Substitutions in a nanobody designed against a Streptomyces response regulator

The target is a response regulator transcription factor from Streptomyces, possibly a single domain of it.

Target sequence: MRRTGELTPAERDVLCLLGAGLSNAEIADQLYLSAGTVKAHISRILTRTGCATRVQAAVLAHEAGLLTNRWALP

Starting nanobody, numbered sequentially along the chain: QVQLVETGGGLVQAGGSLRLSCAASGRTYIGPVMAWFRQAPGTEREFVALIYPKDKTKYADSVKGRFVISRDNDKNMAYLQMNSLKSEDTAIYYCGAGSLSSIGYDVRAEDFDYWGQGTQVTVSS

Co-folded model of the target and the binder:
């Protein structure tokens, strides 16, 4: 079962940008985080949401409505 | 623990200028969006300006052309340059911070997770 409600704010922002198609480096740049921190967040996102792959997580981001503020996205 | 602290408020004559600063401290993720809101007595907290990553900005219609929001990411600071001040700008000004995913097209105070204590701006006529 996939759920985004238990994600931390940082994890939700990472998931949002991952769903928008950004690379880890681009996500890091947008959120003012290191690339290593972004990689760690993605690993935790996969575990907490039950997603096996980055692609599944990107689909989840769209299904959960995390990309509602598209005018602010790159 | 995250702390936002506003400085730069004070008394100024109409037509004058002030620059507000907001310092964020702490190690907790506060999100990449910073904003200024204001509140006059007896009113709800009102959106003034916000700044997103890549210096994308949005302003309330009442302050467009007079106020400029900016940030210094190296210092974890946000600023509000307020020019051509009017008596209607008198309020307590609050700095807010929030996550990219929580803040929608209609900017609302409840979308922000962190707030400062506020700094008073008083514009005399």
């Amino acid at each position: 079962m996939r759920r985004t409600g238990e994600l931390t704010p940082a994890e939700r922002d990472v998931l949002c940008l991952l769903g928008a198609g950004l690379s880890n480096a681009e996500i890091a740049d947008q959120l003012y985080l290191s690339a290593g921190t972004v990689k760690a967040h993605i690993s935790r996102i996969l575990t907490r949401t039950g997603c096996a792959t980055r692609v599944q997580a990107a689909v989840l981001a769209h299904e959960a409505g995390l990309l509602t503020n598209r005018w602010a996205l790159p | 623990q995250v702390q936002l602290v506003e400085t730069g408020g004070g008394l100024v004559q109409a037509g004058g200028s002030l620059r507000l600063s907001c310092a964020a401290s702490g190690r907790t993720y506060i999100g990449p969006v910073m904003a200024w809101f204001r509140q006059a007595p007896g009113t709800e907290r009102e959106f003034v300006a916000l700044i997103y990553p890549k210096d994308k900005t949005k302003y309330a219609d009442s302050v467009k052309g007079r106020f400029v929001i900016s940030r210094d990411n190296d210092k974890n600071m946000a600023y509000l340059q307020m020019n051509s001040l009017k008596s209607e700008d008198t309020a307590i000004y609050y700095c807010g911070a929030g996550s990219l995913s929580s803040i929608g097209y209609d900017v609302r105070a409840e979308d922000f997770d962190y707030w400062g204590q506020g700094t008073q701006v008083t514009v005399s006529s």

Every structure and binding effect described here comes from computation, and none from measurement.

Step 1. Q: In the binder's CDR1, Tyr29 lies against target Pro9, Ala10, Asp13 and Leu33 and hydrogen-bonds to Asp13, which binder Gly31 only grazes. What do phenylalanine in place of Tyr29 and leucine in place of Gly31 together do to the interaction? A: They are predicted to loosen it greatly, so the starting design remains the running best. Neither new residue keeps a stable hold on the target. Losing the tyrosine hydroxyl is a plausible cause, but this step cannot separate the substitutions.

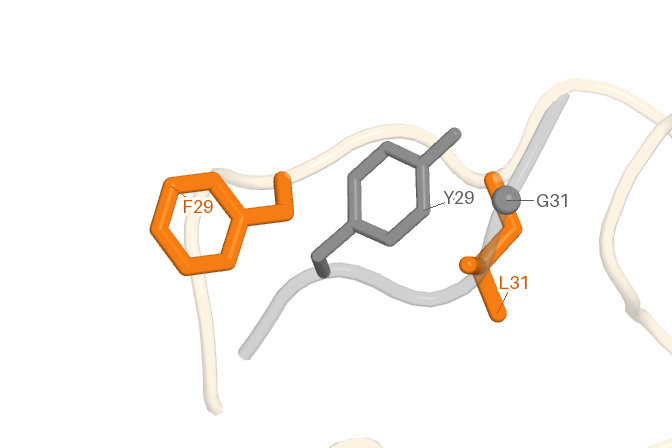
Phenylalanine in place of Tyr29 and leucine in place of Gly31, with the old binder overlaid on the new pose and no target residue near enough to draw; close-ups show old side chains gray, new ones orange and target residues blue. These views use one predicted model apiece and draw its polar contacts as dashes; the text goes by what most predictions agree on, which may be fewer bonds.

Step 2. Q: Binder Tyr52, in CDR2, rests against target Trp71 and Ala72. With threonine in place of Tyr52, does the variant gain or lose affinity compared with the running best? A: It loses predicted affinity and is set aside. Threonine hardly reaches either residue, although binder Leu50 and Lys56 pick up contacts with target Trp71. The short, polar side chain probably leaves this hydrophobic patch poorly covered.

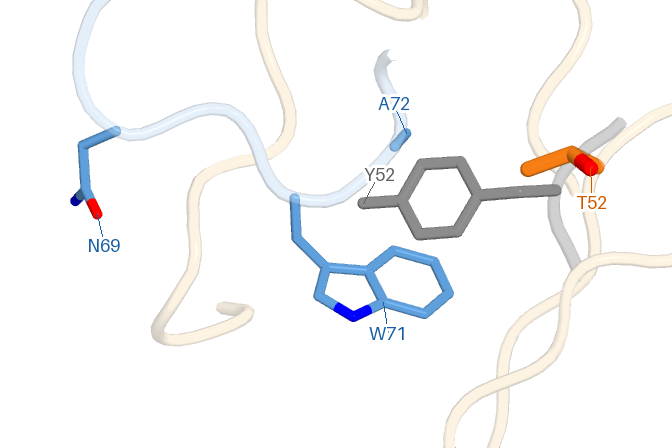
Threonine in place of Tyr52, beside target Asn69, Trp71 and Ala72.

Step 3. Q: Binder Tyr29 hydrogen-bonds to target Asp13 and covers the surface around Pro9. How does predicted affinity change with tryptophan in place of Tyr29? A: It holds steady, and tyrosine stays. Tryptophan covers the same target residues and hydrogen-bonds to the backbone of target Leu31 instead of to Asp13. A large ring bearing a hydrogen-bond donor seems able to do the job in either way.

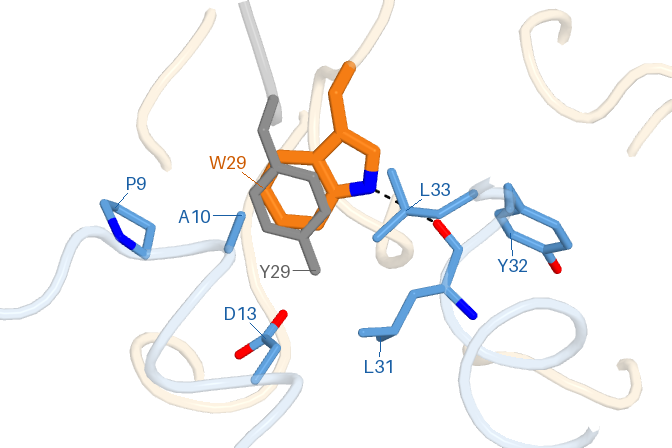
Tryptophan in place of Tyr29, with target Pro9, Ala10, Asp13, Leu31, Tyr32 and Leu33.

Step 4. Q: Binder Tyr105, in CDR3, leans on target Trp71. Would histidine in place of Tyr105 leave the binder binding any differently from the running best? A: No, essentially no differently in the prediction, and the substitution is not kept. Histidine meets the same tryptophan, which suggests that this contact needs neither tyrosine's full size nor its hydroxyl.

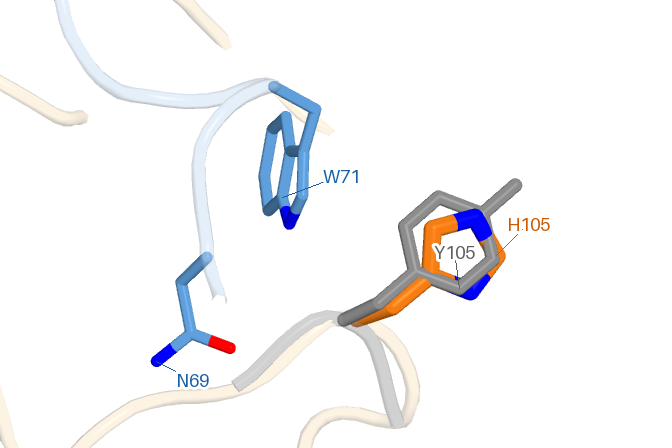
Histidine in place of Tyr105, near target Asn69 and Trp71.

Step 5. Q: Binder Tyr52 and Tyr105 both touch target Trp71, and Tyr52 also meets Ala72. What do leucine in place of Tyr52 and proline in place of Tyr105 do to the interaction? A: They tighten the modelled interaction, and the variant becomes the running best. Leucine keeps the contacts with target Trp71 and Ala72, while the backbone at Pro105 hydrogen-bonds to Trp71. Binder Lys56 gains a hydrogen bond to the Trp71 backbone, Ile103 settles against that residue, and the Gly104 backbone bonds to target Asn69. Less bulky side chains may let both loops close in, though neither substitution can be credited alone.

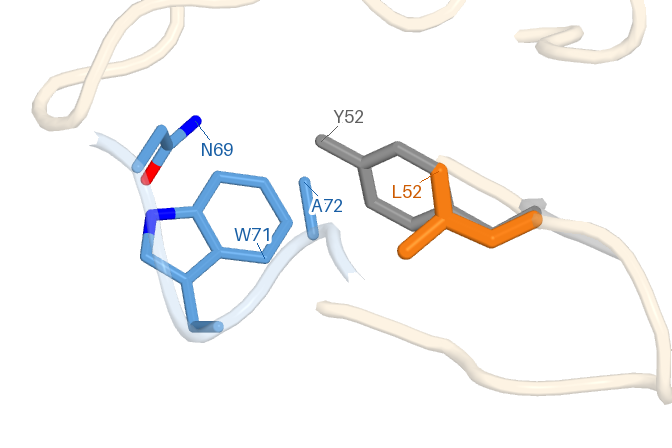
Leucine in place of Tyr52, with target Asn69, Trp71 and Ala72.

Step 6. Q: Binder Ile103, in CDR3, now touches target Trp71 and hydrogen-bonds through its backbone to Asn69. Does methionine in place of Ile103 bring a gain or a loss of affinity? A: The variant gains predicted affinity and takes over as the running best. Methionine stays against Trp71, and the bond to Asn69 now comes from the backbone of binder Leu100, which also gains side-chain contact with target Asp13. Some binder contacts with target Tyr32 and Leu33 lapse. A flexible, unbranched side chain may fit the tryptophan while letting CDR3 seat itself better.

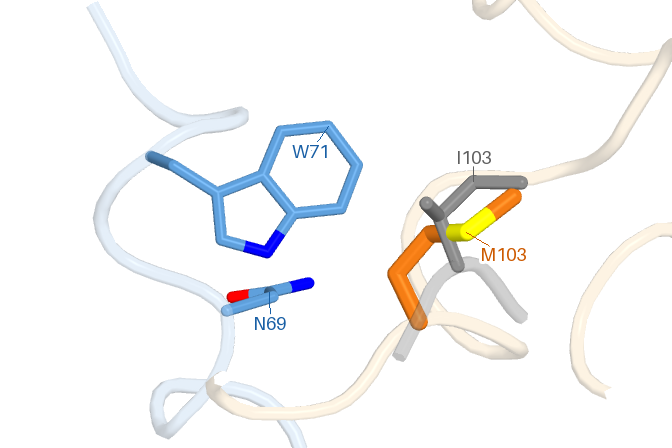
Methionine in place of Ile103, beside target Asn69 and Trp71.

Step 7. Q: Binder Gly31 has no side chain and only brushes target Asp13. What change in predicted affinity results from tyrosine in place of Gly31? A: Predicted affinity rises, and this variant is the new running best. The tyrosine lies against target Pro9. Elsewhere binder Asp74 gains a hydrogen bond to target Tyr32, while binder Pro53 and Arg71 lose touch with it. Aromatic rings pair well with proline, so the added contact probably helps.

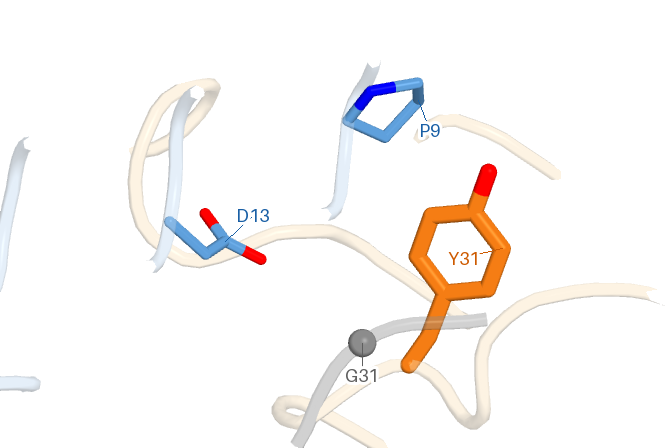
Tyrosine in place of Gly31, with target Pro9 and Asp13.

Step 8. Q: Binder Tyr29 now touches target Pro9, Ala10 and Asp13, still hydrogen-bonding to the last. Would histidine in place of Tyr29 make the binder bind any differently? A: Yes, it is expected to bind more weakly, so tyrosine is retained. Histidine finds no lasting contact, binder Tyr31 leaves target Pro9, and binder Ser101 loses a hydrogen bond to target Arg12. Histidine can donate a hydrogen bond, but it is probably too short to stand in for tyrosine or tryptophan.

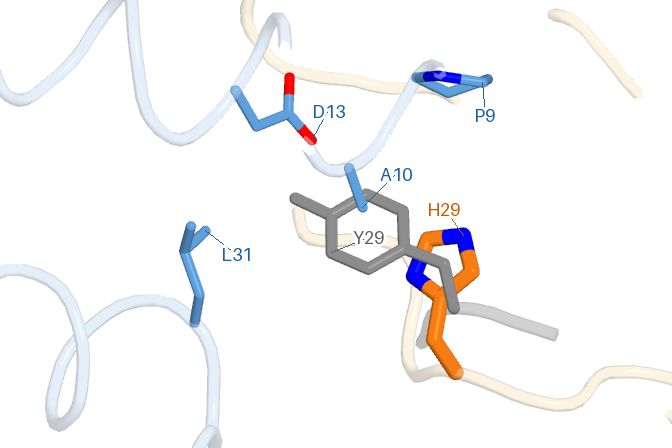
Histidine in place of Tyr29, with target Pro9, Ala10, Asp13 and Leu31.

Step 9. Q: Binder Leu100, in CDR3, nestles against target Asp13, Leu17 and Ala72, and its backbone hydrogen-bonds to Asp13 and Asn69. What does alanine in place of Leu100 do to the interaction? A: It is predicted to loosen it greatly, and leucine stays. The variant has no reliably modelled binding position, so its contacts cannot be read. A methyl group presumably cannot fill the hydrophobic space that leucine occupies.

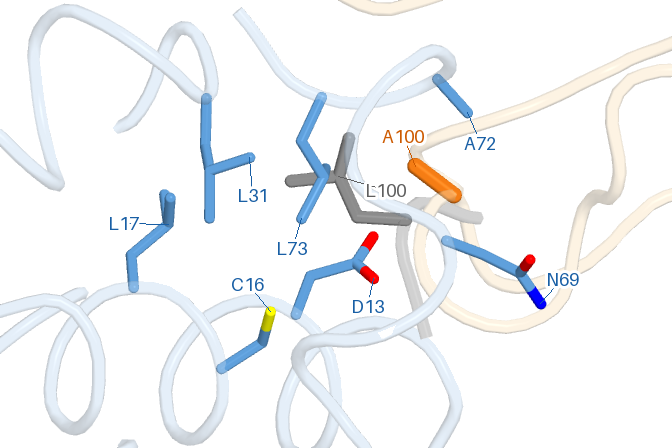
Alanine in place of Leu100, with target residues including Asp13, Leu17, Asn69 and Ala72.

Step 10. Q: The ring of binder Tyr29 meets target Pro9, Ala10 and Asp13, and the residue hydrogen-bonds to Asp13. With phenylalanine in place of Tyr29 as the only substitution, is affinity gained or lost? A: Computed affinity is lost, and the running best stands. Phenylalanine makes no persistent contact, and binder Tyr31 again comes away from target Pro9. Since only a hydroxyl has been removed, its hydrogen bond probably holds the ring in position and steadies the neighbouring loop.

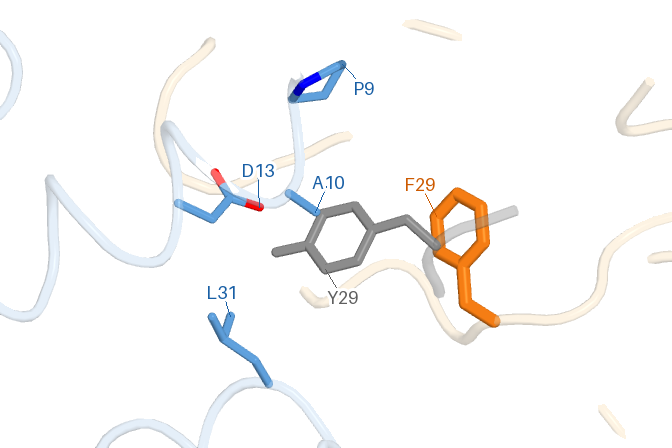
Phenylalanine in place of Tyr29, with target Pro9, Ala10, Asp13 and Leu31.

Step 11. Q: Binder Tyr31 rests on target Pro9, and binder Pro105 now sits against target Thr68. How does predicted affinity respond to glycine in place of Tyr31 together with tyrosine in place of Pro105? A: It falls sharply, and neither is kept. Glycine gives up Pro9 and only skims target Asp13, whereas Tyr105 still reaches Thr68. The loss at position 31 fits step 7, but proline's possible role in shaping CDR3 may matter too.

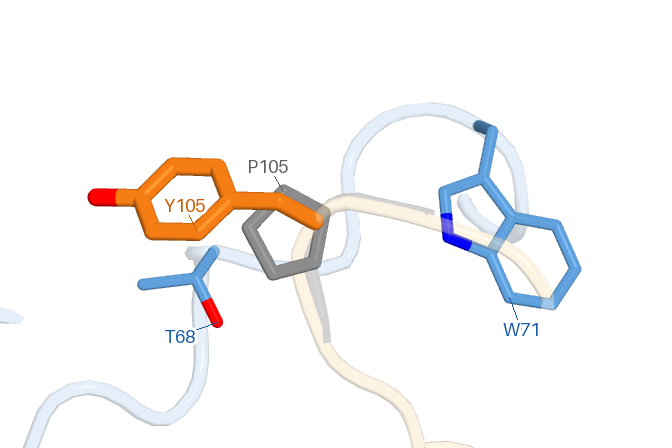
Tyrosine in place of Pro105, near target Thr68 and Trp71.

Step 12. Q: Binder Tyr31 contacts target Pro9, while binder Asp106, in CDR3, is in only marginal contact with target Trp71. Would valine in place of Tyr31 and tyrosine in place of Asp106 alter binding? A: Yes, the variant is predicted to bind more weakly and is dropped. Valine has no settled contact, Tyr106 remains at the fringe of Trp71, and binder Tyr29 loses its packing against target Asp13. Valine may be too short to reach Pro9, though its effect is not isolated.

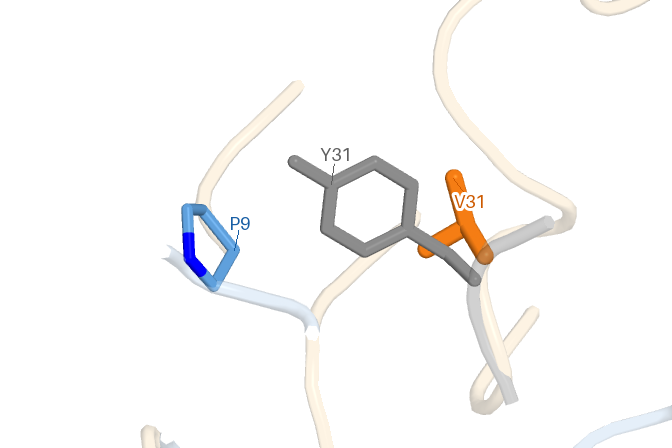
Valine in place of Tyr31, beside target Pro9.

Step 13. Q: Binder Leu52 fits against target Trp71 and Ala72. What does phenylalanine in place of Leu52 do to the interaction? A: It loosens the modelled interaction greatly, so leucine remains. Phenylalanine touches the same residues, and the contacts do not explain the drop. A rigid ring may fit poorly in the rearranged interface, even though tyrosine occupied this position at the start.

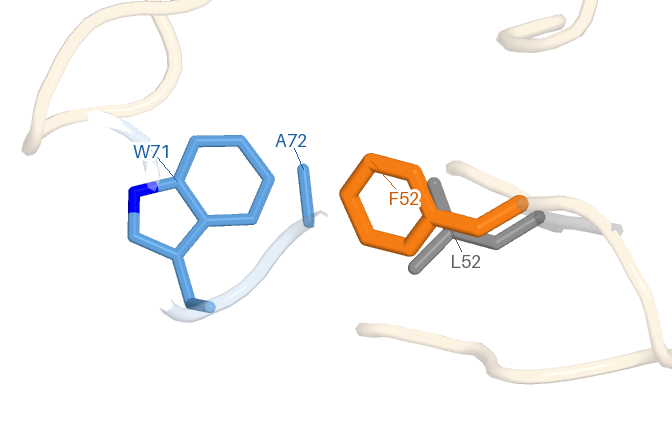
Phenylalanine in place of Leu52, with target Trp71 and Ala72.

Step 14. Q: Binder Asp106 makes only glancing contact with target Trp71. Does serine in place of Asp106 gain or lose affinity for the binder? A: Neither; predicted affinity is conserved, and the running best is unchanged. Serine is just as peripheral, so the negative charge here appears to contribute little.

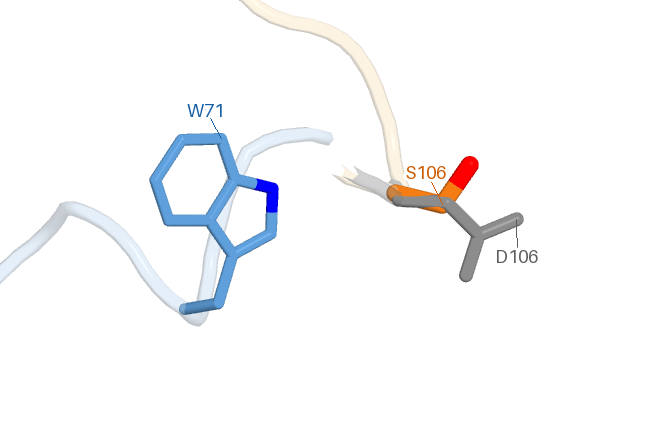
Serine in place of Asp106, near target Trp71.

Step 15. Q: Binder Met103 presses against target Trp71, with binder Asp106 at its margin. What happens to predicted affinity with phenylalanine in place of Met103 and serine in place of Asp106? A: It holds steady, and the pair is not adopted. Phenylalanine keeps the Trp71 contact and serine stays marginal, while binder Leu100 loses touch with target Ala72. As serine alone was neutral, position 103 seems to accept an aromatic ring about as well as methionine.

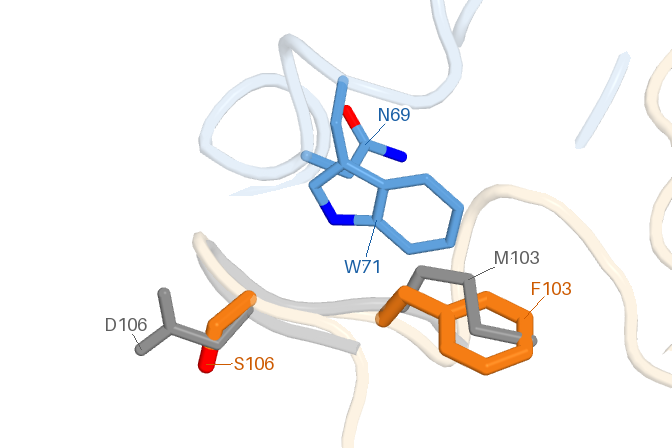
Phenylalanine in place of Met103 and serine in place of Asp106, with target Asn69 and Trp71.

Step 16. Q: Binder Lys54, in CDR2, lies along target Asp29 and forms a salt bridge with it. Would glutamate in place of Lys54 make any difference to binding? A: Yes, binding is predicted to be far weaker, and lysine is kept. The salt bridge disappears, and glutamate only grazes target Gln30 and Tyr32. Binder Tyr29 and Tyr31 also lose target Pro9. Repulsion between like charges probably shifts the binder enough to disturb CDR1 as well.

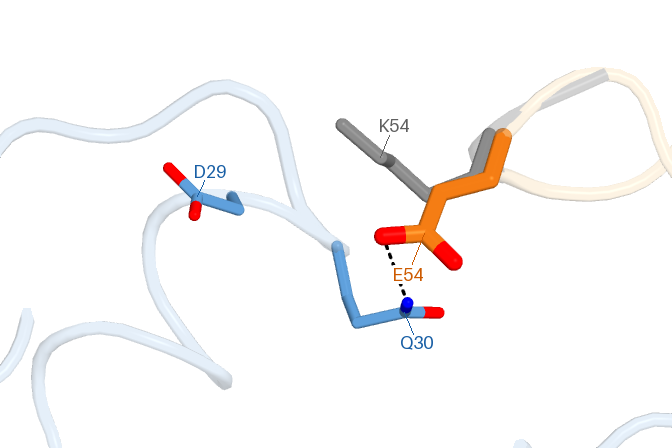
Glutamate in place of Lys54, with target Asp29 and Gln30.

Step 17. Q: Binder Leu100 sits among target Asp13, Leu17 and Ala72, with backbone hydrogen bonds to Asp13 and Asn69. What does lysine in place of Leu100 do to the interaction? A: It greatly loosens the predicted interaction and is not carried forward. No dependable binding position emerges. Although Asp13 is nearby, the site probably disfavors a buried charge; together with the alanine result, this suggests a need for both bulk and hydrophobicity.

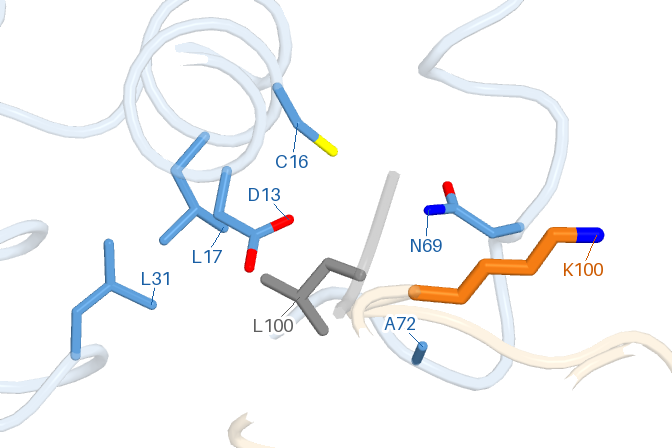
Lysine in place of Leu100, overlaid on the earlier design's pose, with target residues including Asp13, Leu17, Asn69 and Ala72.

The best design overall is the one from step 7, carrying Tyr31, Leu52, Met103 and Pro105. It is predicted to bind far better than the starting nanobody, with a confidently modelled interface.

Final sequence: QVQLVETGGGLVQAGGSLRLSCAASGRTYIYPVMAWFRQAPGTEREFVALILPKDKTKYADSVKGRFVISRDNDKNMAYLQMNSLKSEDTAIYYCGAGSLSSMGPDVRAEDFDYWGQGTQVTVSS

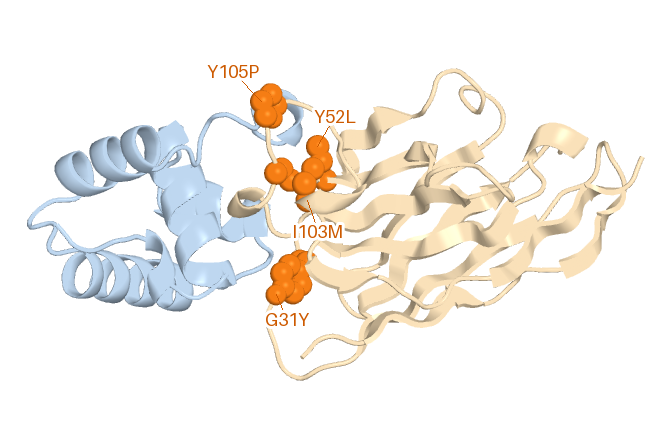
The whole final complex, with the target pale blue, the binder pale orange and the side chains that differ from the start as orange spheres.

Against this target, the predictions favor a bulky aliphatic residue such as leucine at binder position 100, next to target Leu17 and Ala72, with the backbone there and Ser101 hydrogen-bonding to target Asp13. Around target Pro9 and Asp13, they favor a large aromatic hydrogen-bond donor at binder position 29, tyrosine or tryptophan, supported by tyrosine at 31. Target Asp29 calls for a positive partner such as lysine at binder position 54.

Around target Trp71, the favored binder residues are methionine or probably phenylalanine at 103, and leucine at 52 with proline at 105, a pair whose benefit was only seen jointly. Binder position 106 appears to matter little. The predictions argue against alanine or lysine at binder position 100, a negative charge at 54, phenylalanine or histidine at 29, and threonine or phenylalanine at 52.